Designing a minibinder against ribonuclease VapC49

The starting design is a helical minibinder of 81 residues, set against ribonuclease VapC49 from Atribacteria. All structures here are computed predictions, and all outcomes come from evaluating their interfaces, not from measurement.

Target sequence: MIAYFDTSALIKFYIDEKDSDLVKETVKSSEVVFTSKISYVEMFSVFSRIKRDQAITENDYRRILKSFIVDWESYAVIEITNRILNISSQLFEFYPLRSLDALHLGSALFTQKEVDEDIAFVCFDNRLWKAAKEENFKVIPESLND

Starting design: SRHARIYARLLRSARRLVEIIRRLRRIPGDPAERAQSPAVELARRLIALLEHPEGRAFLREEGYSEERREAAVAELREALA

The binder rests mainly on its first and third helices. Along the first, Arg5, Arg16 and Arg23 form salt bridges with the target's Asp71, Glu31 and Glu117, while Arg9 and Ser13 hydrogen-bond to target backbone. On the third, Pro38 and Leu42 pack around the target's Ala76, and Arg45 pairs with target Glu73.

Mutant 1. With serine 13 to tyrosine and arginine 16 to tyrosine, the binder is predicted to be severely compromised. No reliable pose emerges. The binder's Ser13 bonded to the backbone of target Glu31, and its Arg16 paired with target Glu31 and Glu117. Bulky neutral rings probably crowd this patch and leave its charge unmatched.

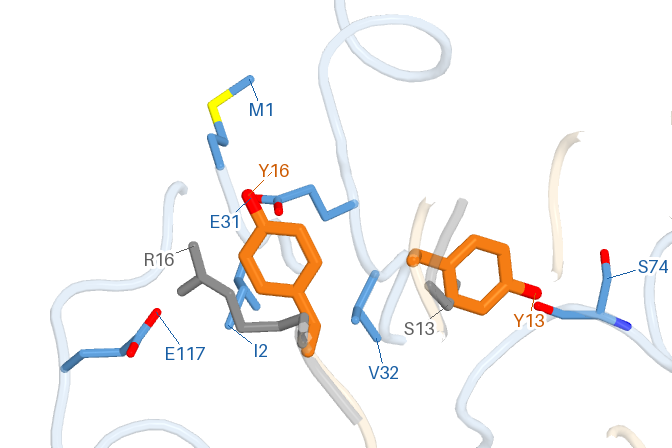
Tyrosines at binder positions 13 and 16 near target Glu31 and Glu117, overlaid on the earlier pose, with old side chains gray, new ones orange and target residues blue. The close-ups each come from a single predicted structure, whose polar contacts are dashed; only those that persist from model to model count as bonds in the text.

Mutant 2. With leucine 10 to glutamate and arginine 45 to isoleucine, the modelled association deteriorates sharply. Its placement becomes uncertain. Leucine packed against target Ser74, and arginine held target Glu73 by both side chain and backbone. Adding an acid and removing a base probably suits this acidic surface poorly.

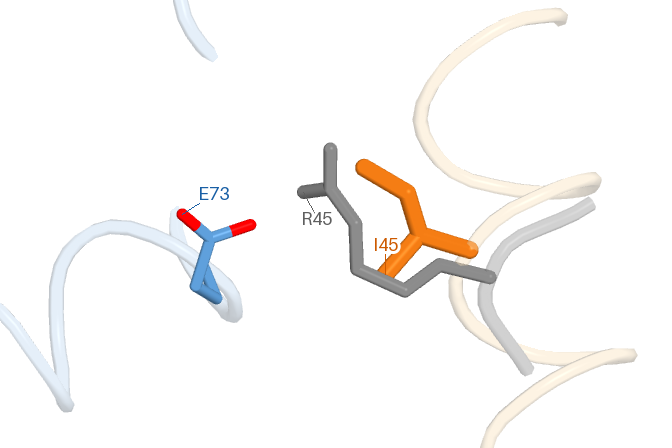
Arginine 45 to isoleucine beside target Glu73, overlaid on the earlier pose.

Mutant 3. Under serine 13 to proline and arginine 23 to lysine, predicted binding is far worse. The model finds no convincing arrangement. Lysine keeps the charge that paired with target Glu117, so proline is the likelier cause: it lacks serine's hydroxyl and tends to break helices.

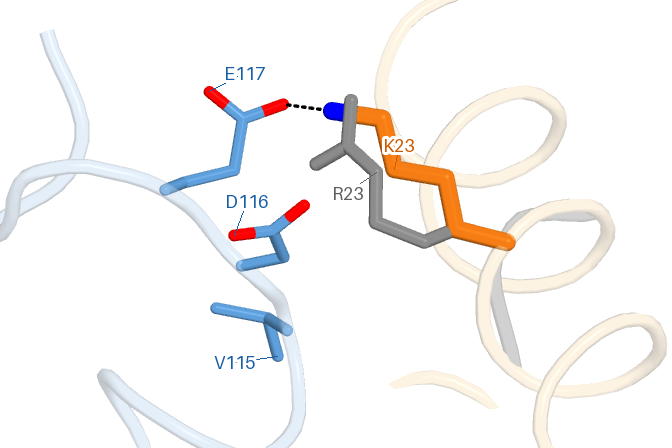
Arginine 23 to lysine near target Val115, Asp116 and Glu117.

Mutant 4. The mutant carrying leucine 10 to asparagine and serine 13 to tyrosine is expected to bind much less strongly than the best design so far. Again, no pose is trustworthy. Asparagine may replace leucine's packing on target Ser74 poorly, and tyrosine may not fit against target Glu31.

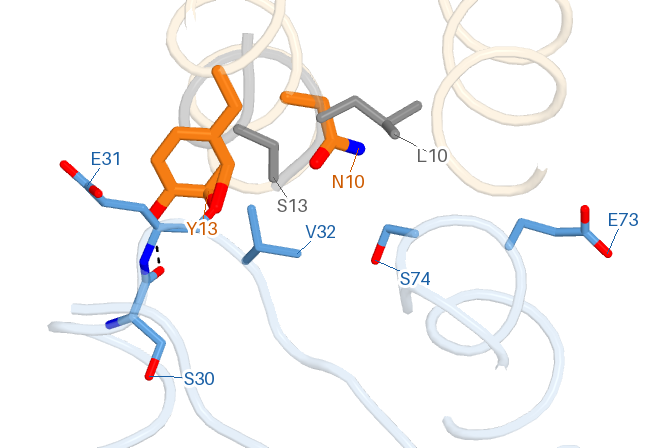
Leucine 10 to asparagine and serine 13 to tyrosine near target Glu31 and Ser74.

Mutant 5. With proline 31 to leucine and glutamate 70 to arginine in place, computed binding is much weaker. Neither binder position steadily touches the target, before or after. The binder's Arg9 loses its bond to target Val27 and its Pro38 leaves target Val77, although its Arg23 gains packing on target Glu117. These small shifts hardly explain so large a drop.

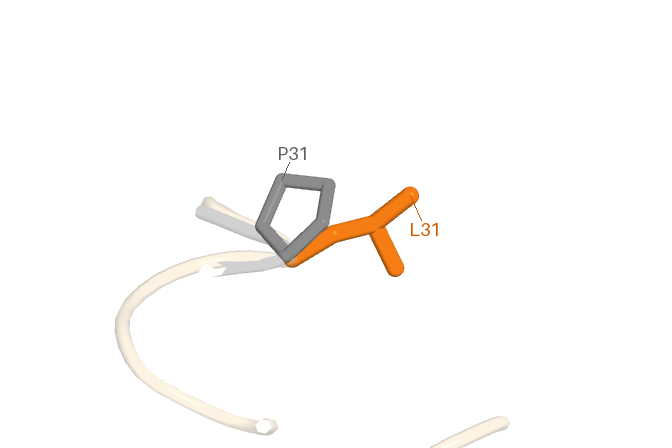
Proline 31 to leucine, with no target residue close enough to draw.

Mutant 6. Given arginine 9 to leucine and arginine 45 to tyrosine, the binder falls far behind in prediction. It has no dependable pose. The arginines bonded to the backbone of target Val27, Ser30 and Glu73. Leucine's side chain cannot form hydrogen bonds, and tyrosine cannot replace the salt bridge to target Glu73.

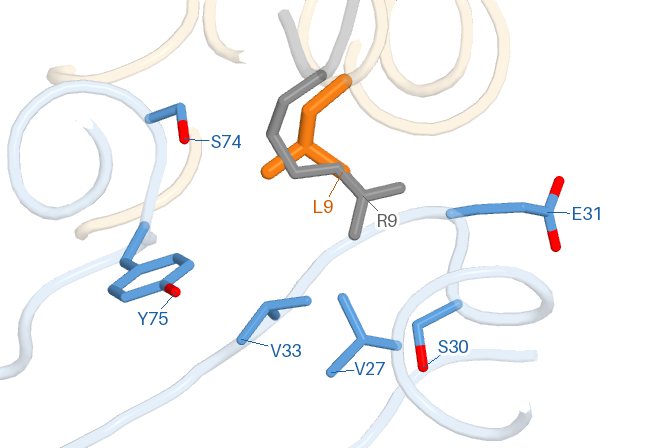
Arginine 9 to leucine near target Val27, Ser30 and Ser74.

Mutant 7. Arginine 9 to threonine with serine 13 to lysine gives a badly compromised binder in the model. Lysine pairs with target Glu31 and Glu117, but the short threonine only grazes target Glu31. The binder shifts, gaining contacts with target Thr81, Phe110 and Thr111 while losing target Val70, Asp71 and Ser74. New salt bridges apparently cannot make up for the original fit.

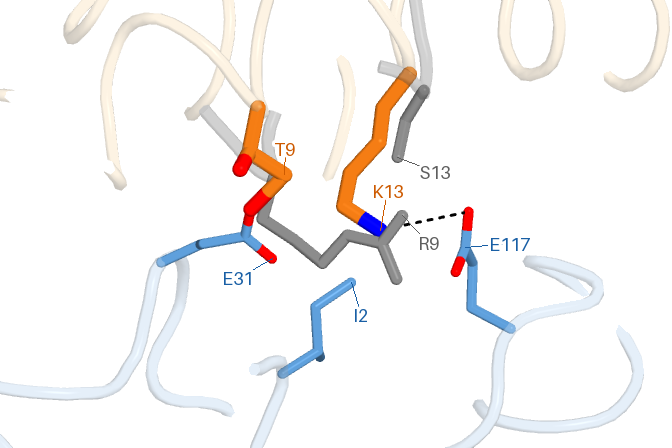
Arginine 9 to threonine and serine 13 to lysine near target Glu31 and Glu117, with the old binder overlaid on the new pose.

Mutant 8. With serine 13 to aspartate and arginine 45 to alanine, the predicted association worsens greatly. The binder cannot be placed with confidence. Aspartate would put negative charge beside target Glu31, and alanine offers target Glu73 no partner.

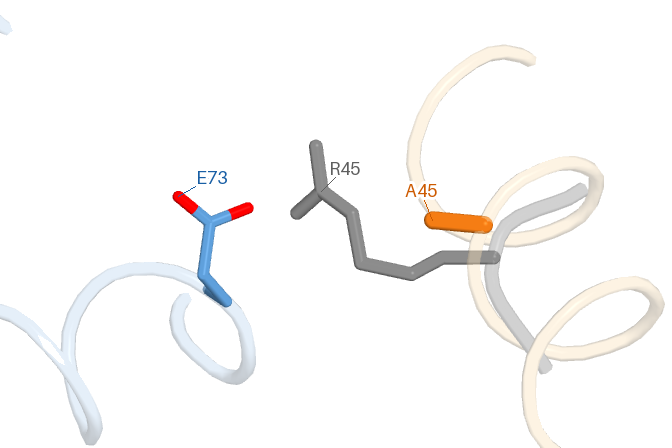
Arginine 45 to alanine beside target Glu73, overlaid on the earlier pose.

Mutant 9. Under arginine 5 to serine and arginine 16 to glutamine, modelled binding is worse. Serine loses the link to target Asp71. Glutamine still packs on target Ile2, Glu31 and Val32, but trades the salt bridges for a hydrogen bond to target Glu117. Lost charge pairing probably accounts for the decline.

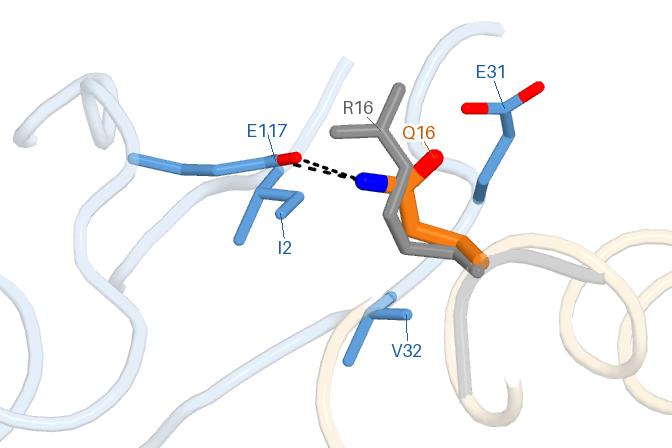
Arginine 16 to glutamine among target Ile2, Glu31, Val32 and Glu117.

Mutant 10. The mutant with arginine 23 to lysine and leucine 24 to methionine is predicted to bind about as strongly as the best design so far. Lysine keeps the salt bridge to target Glu117 and bonds to the backbone of target Asp116, while methionine packs on target Glu114 as leucine did. The starting design stays, and lysine's tolerance here points further to proline as the problem in mutant 3.

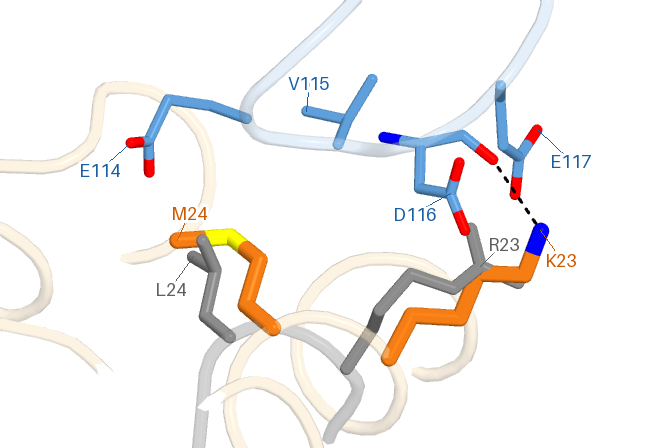
Arginine 23 to lysine and leucine 24 to methionine along target residues Glu114 to Glu117.

Mutant 11. With leucine 24 to phenylalanine and alanine 39 to valine in place, predicted binding is stronger. Phenylalanine keeps the packing on target Glu114, valine reaches target Phe34 where alanine made no steady contact, and the binder's Ile27 now meets target Asp116. The larger nonpolar side chains plausibly fill out the interface. Both edits are carried forward.

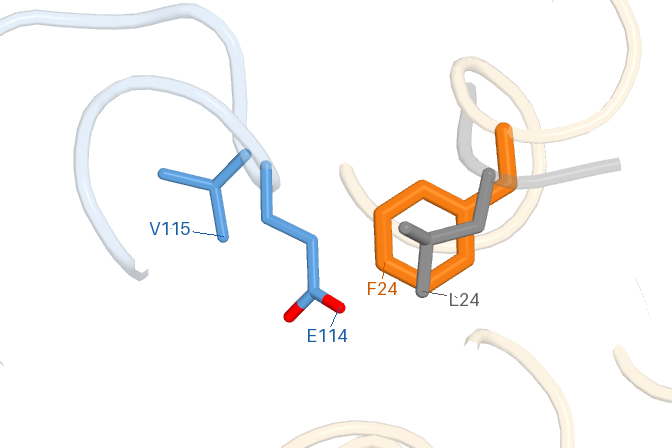
Leucine 24 to phenylalanine beside target Glu114 and Val115.

Mutant 12. Given serine 37 to aspartate and leucine 42 to phenylalanine, the binder is computed to underperform the best design so far. Serine's hydrogen bond to target Glu114 gives way to a probably repulsive pairing of acids. Phenylalanine adds contact with target Val32, but the binder's Arg5 and Arg9 change partners, so either edit could be responsible.

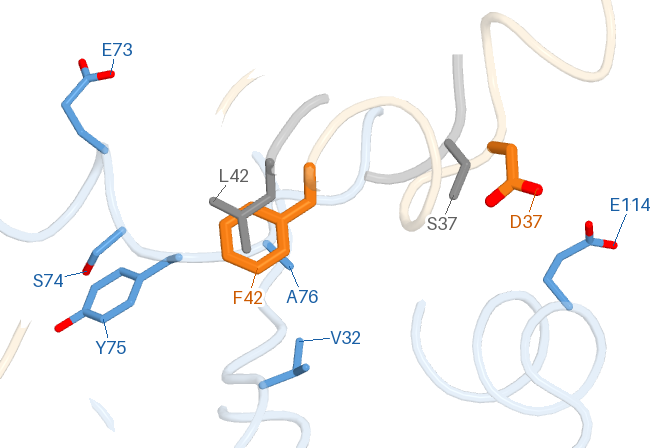
Serine 37 to aspartate and leucine 42 to phenylalanine, with target Glu114, Val32 and Ser74 to Ala76.

Mutant 13. Phenylalanine 24 to leucine with alanine 43 to glycine yields a poorer predicted binder. Leucine still packs on target Glu114, and the binder's Ile20 gains target Ile2, but its Ile27 loses target Asp116. Position 43 makes no steady target contact, though glycine may loosen its helix, so the loss cannot be assigned to leucine alone.

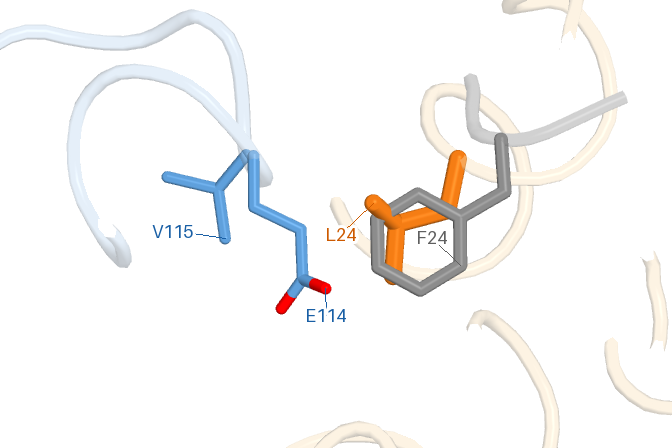
Phenylalanine 24 to leucine beside target Glu114 and Val115.

Mutant 14. With isoleucine 6 to valine and glutamate 33 to serine, the modelled association improves. Valine packs on target Val70, whereas isoleucine had come to lie on target Glu73 and Ser74. Serine gives up a salt bridge to target Arg83 and takes over the bond to target Glu114 from the binder's Ser37. The binder's Arg9 also gains target Tyr75. Smaller side chains may let the binder settle better, and both are kept.

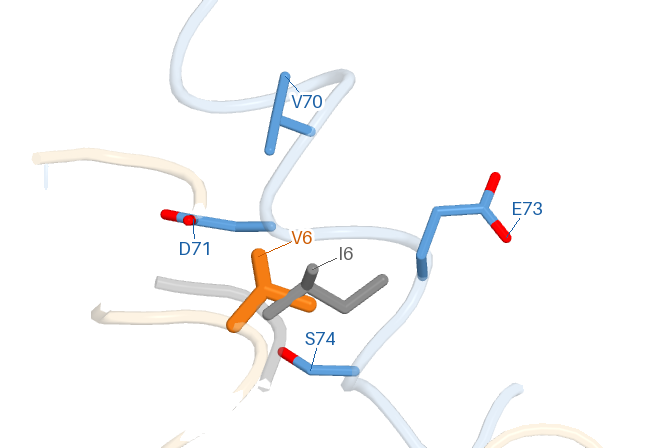
Isoleucine 6 to valine near target Val70, Glu73 and Ser74.

Mutant 15. Under arginine 16 to lysine and leucine 49 to methionine, computed binding is better. Lysine retains the packing and the salt bridge to target Glu117 but loses the bridge to target Glu31. Position 49 has no steady target contact either way, and the binder's Glu19 now lies near the like-charged target Glu117. The contacts do not explain the gain. Both edits are carried forward.

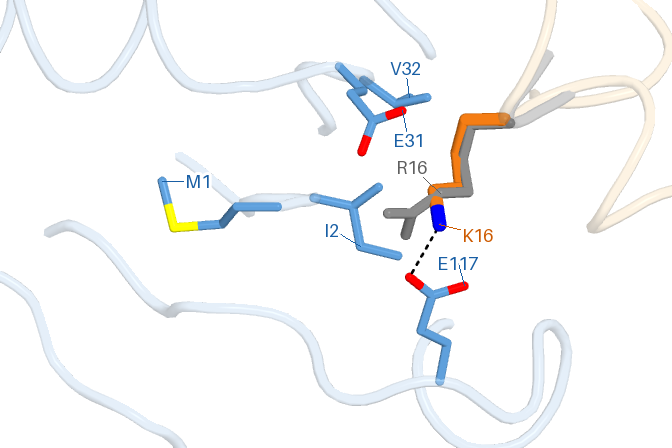
Arginine 16 to lysine among target Ile2, Glu31, Val32 and Glu117.

Mutant 16. The mutant with arginine 23 to aspartate and arginine 45 to glutamate is expected to bind far less strongly than the best design so far. No credible pose remains. Both edits reverse a charge, presumably turning attraction to target Glu117 and Glu73 into repulsion.

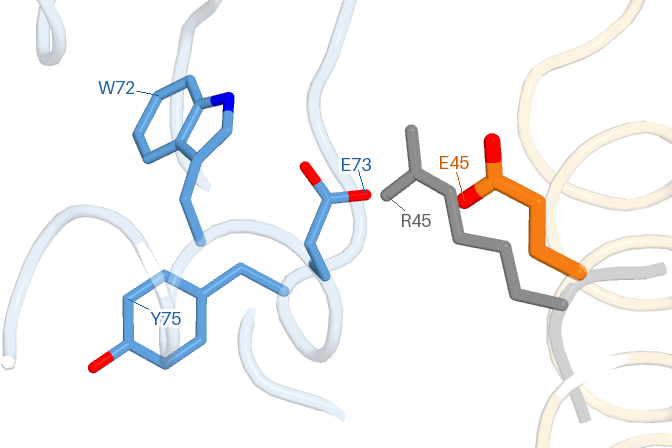
Arginine 45 to glutamate near target Trp72, Glu73 and Tyr75, overlaid on the earlier pose.

Mutant 17. With arginine 12 to tyrosine and arginine 45 to isoleucine in place, predicted binding is much weaker. The pose is unresolved. The binder's Arg12 only brushed the target around Lys28 and Glu31, so losing the grip on target Glu73 is the likelier cause.

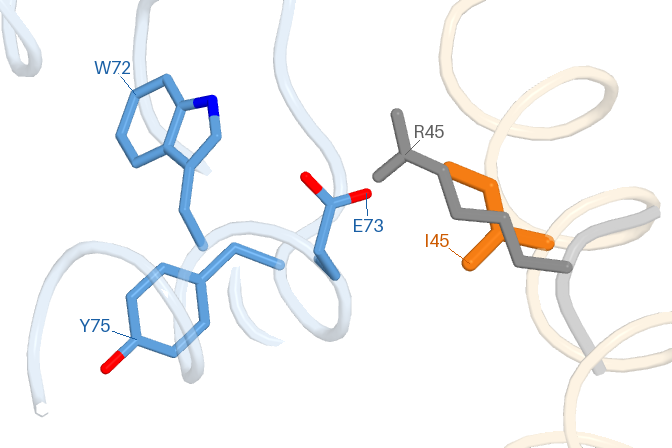
Arginine 45 to isoleucine near target Trp72, Glu73 and Tyr75, overlaid on the earlier pose.

The best design overall is mutant 15, which carries Val6, Lys16, Phe24, Ser33, Val39 and Met49. It has a confidently modelled interface and is predicted to bind far better than the starting design.

Final design: SRHARVYARLLRSARKLVEIIRRFRRIPGDPASRAQSPVVELARRLIAMLEHPEGRAFLREEGYSEERREAAVAELREALA

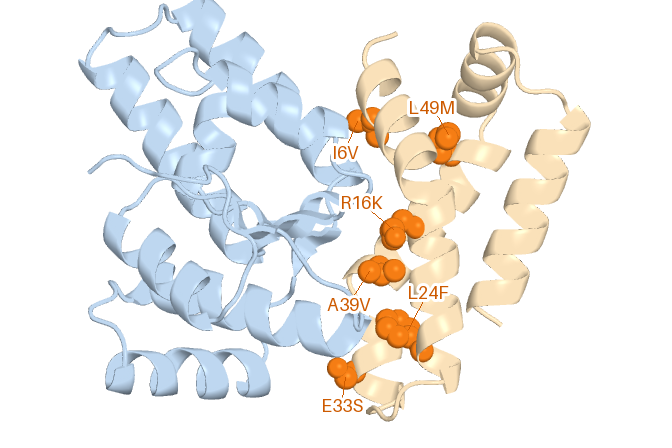
The final complex, with the target pale blue, the binder pale orange and side chains that differ from the start as orange spheres.

What does this target want? Because the edits came in pairs, conclusions about single positions are inferences. The predictions favor positive side chains facing its acids: binder Arg45 at target Glu73, Arg5 at target Asp71, and lysine or arginine at binder positions 16 and 23 beside target Glu117. They also favor binder Arg9 and the small Ser13 for bonding to target backbone. Every mutant that replaces the binder's Arg9, Leu10, Ser13 or Arg45 fares far worse in the models.

Around these anchors, the predictions favor nonpolar packing: binder Val6 on target Val70, Leu10 and Leu42 on target Ser74, Pro38 and Val39 on target Phe34, and Phe24 on target Glu114, which also accepts a hydrogen bond from binder Ser33. They disfavor new acids facing the target's acids, bulk or proline at binder position 13, and polar replacements for binder Leu10.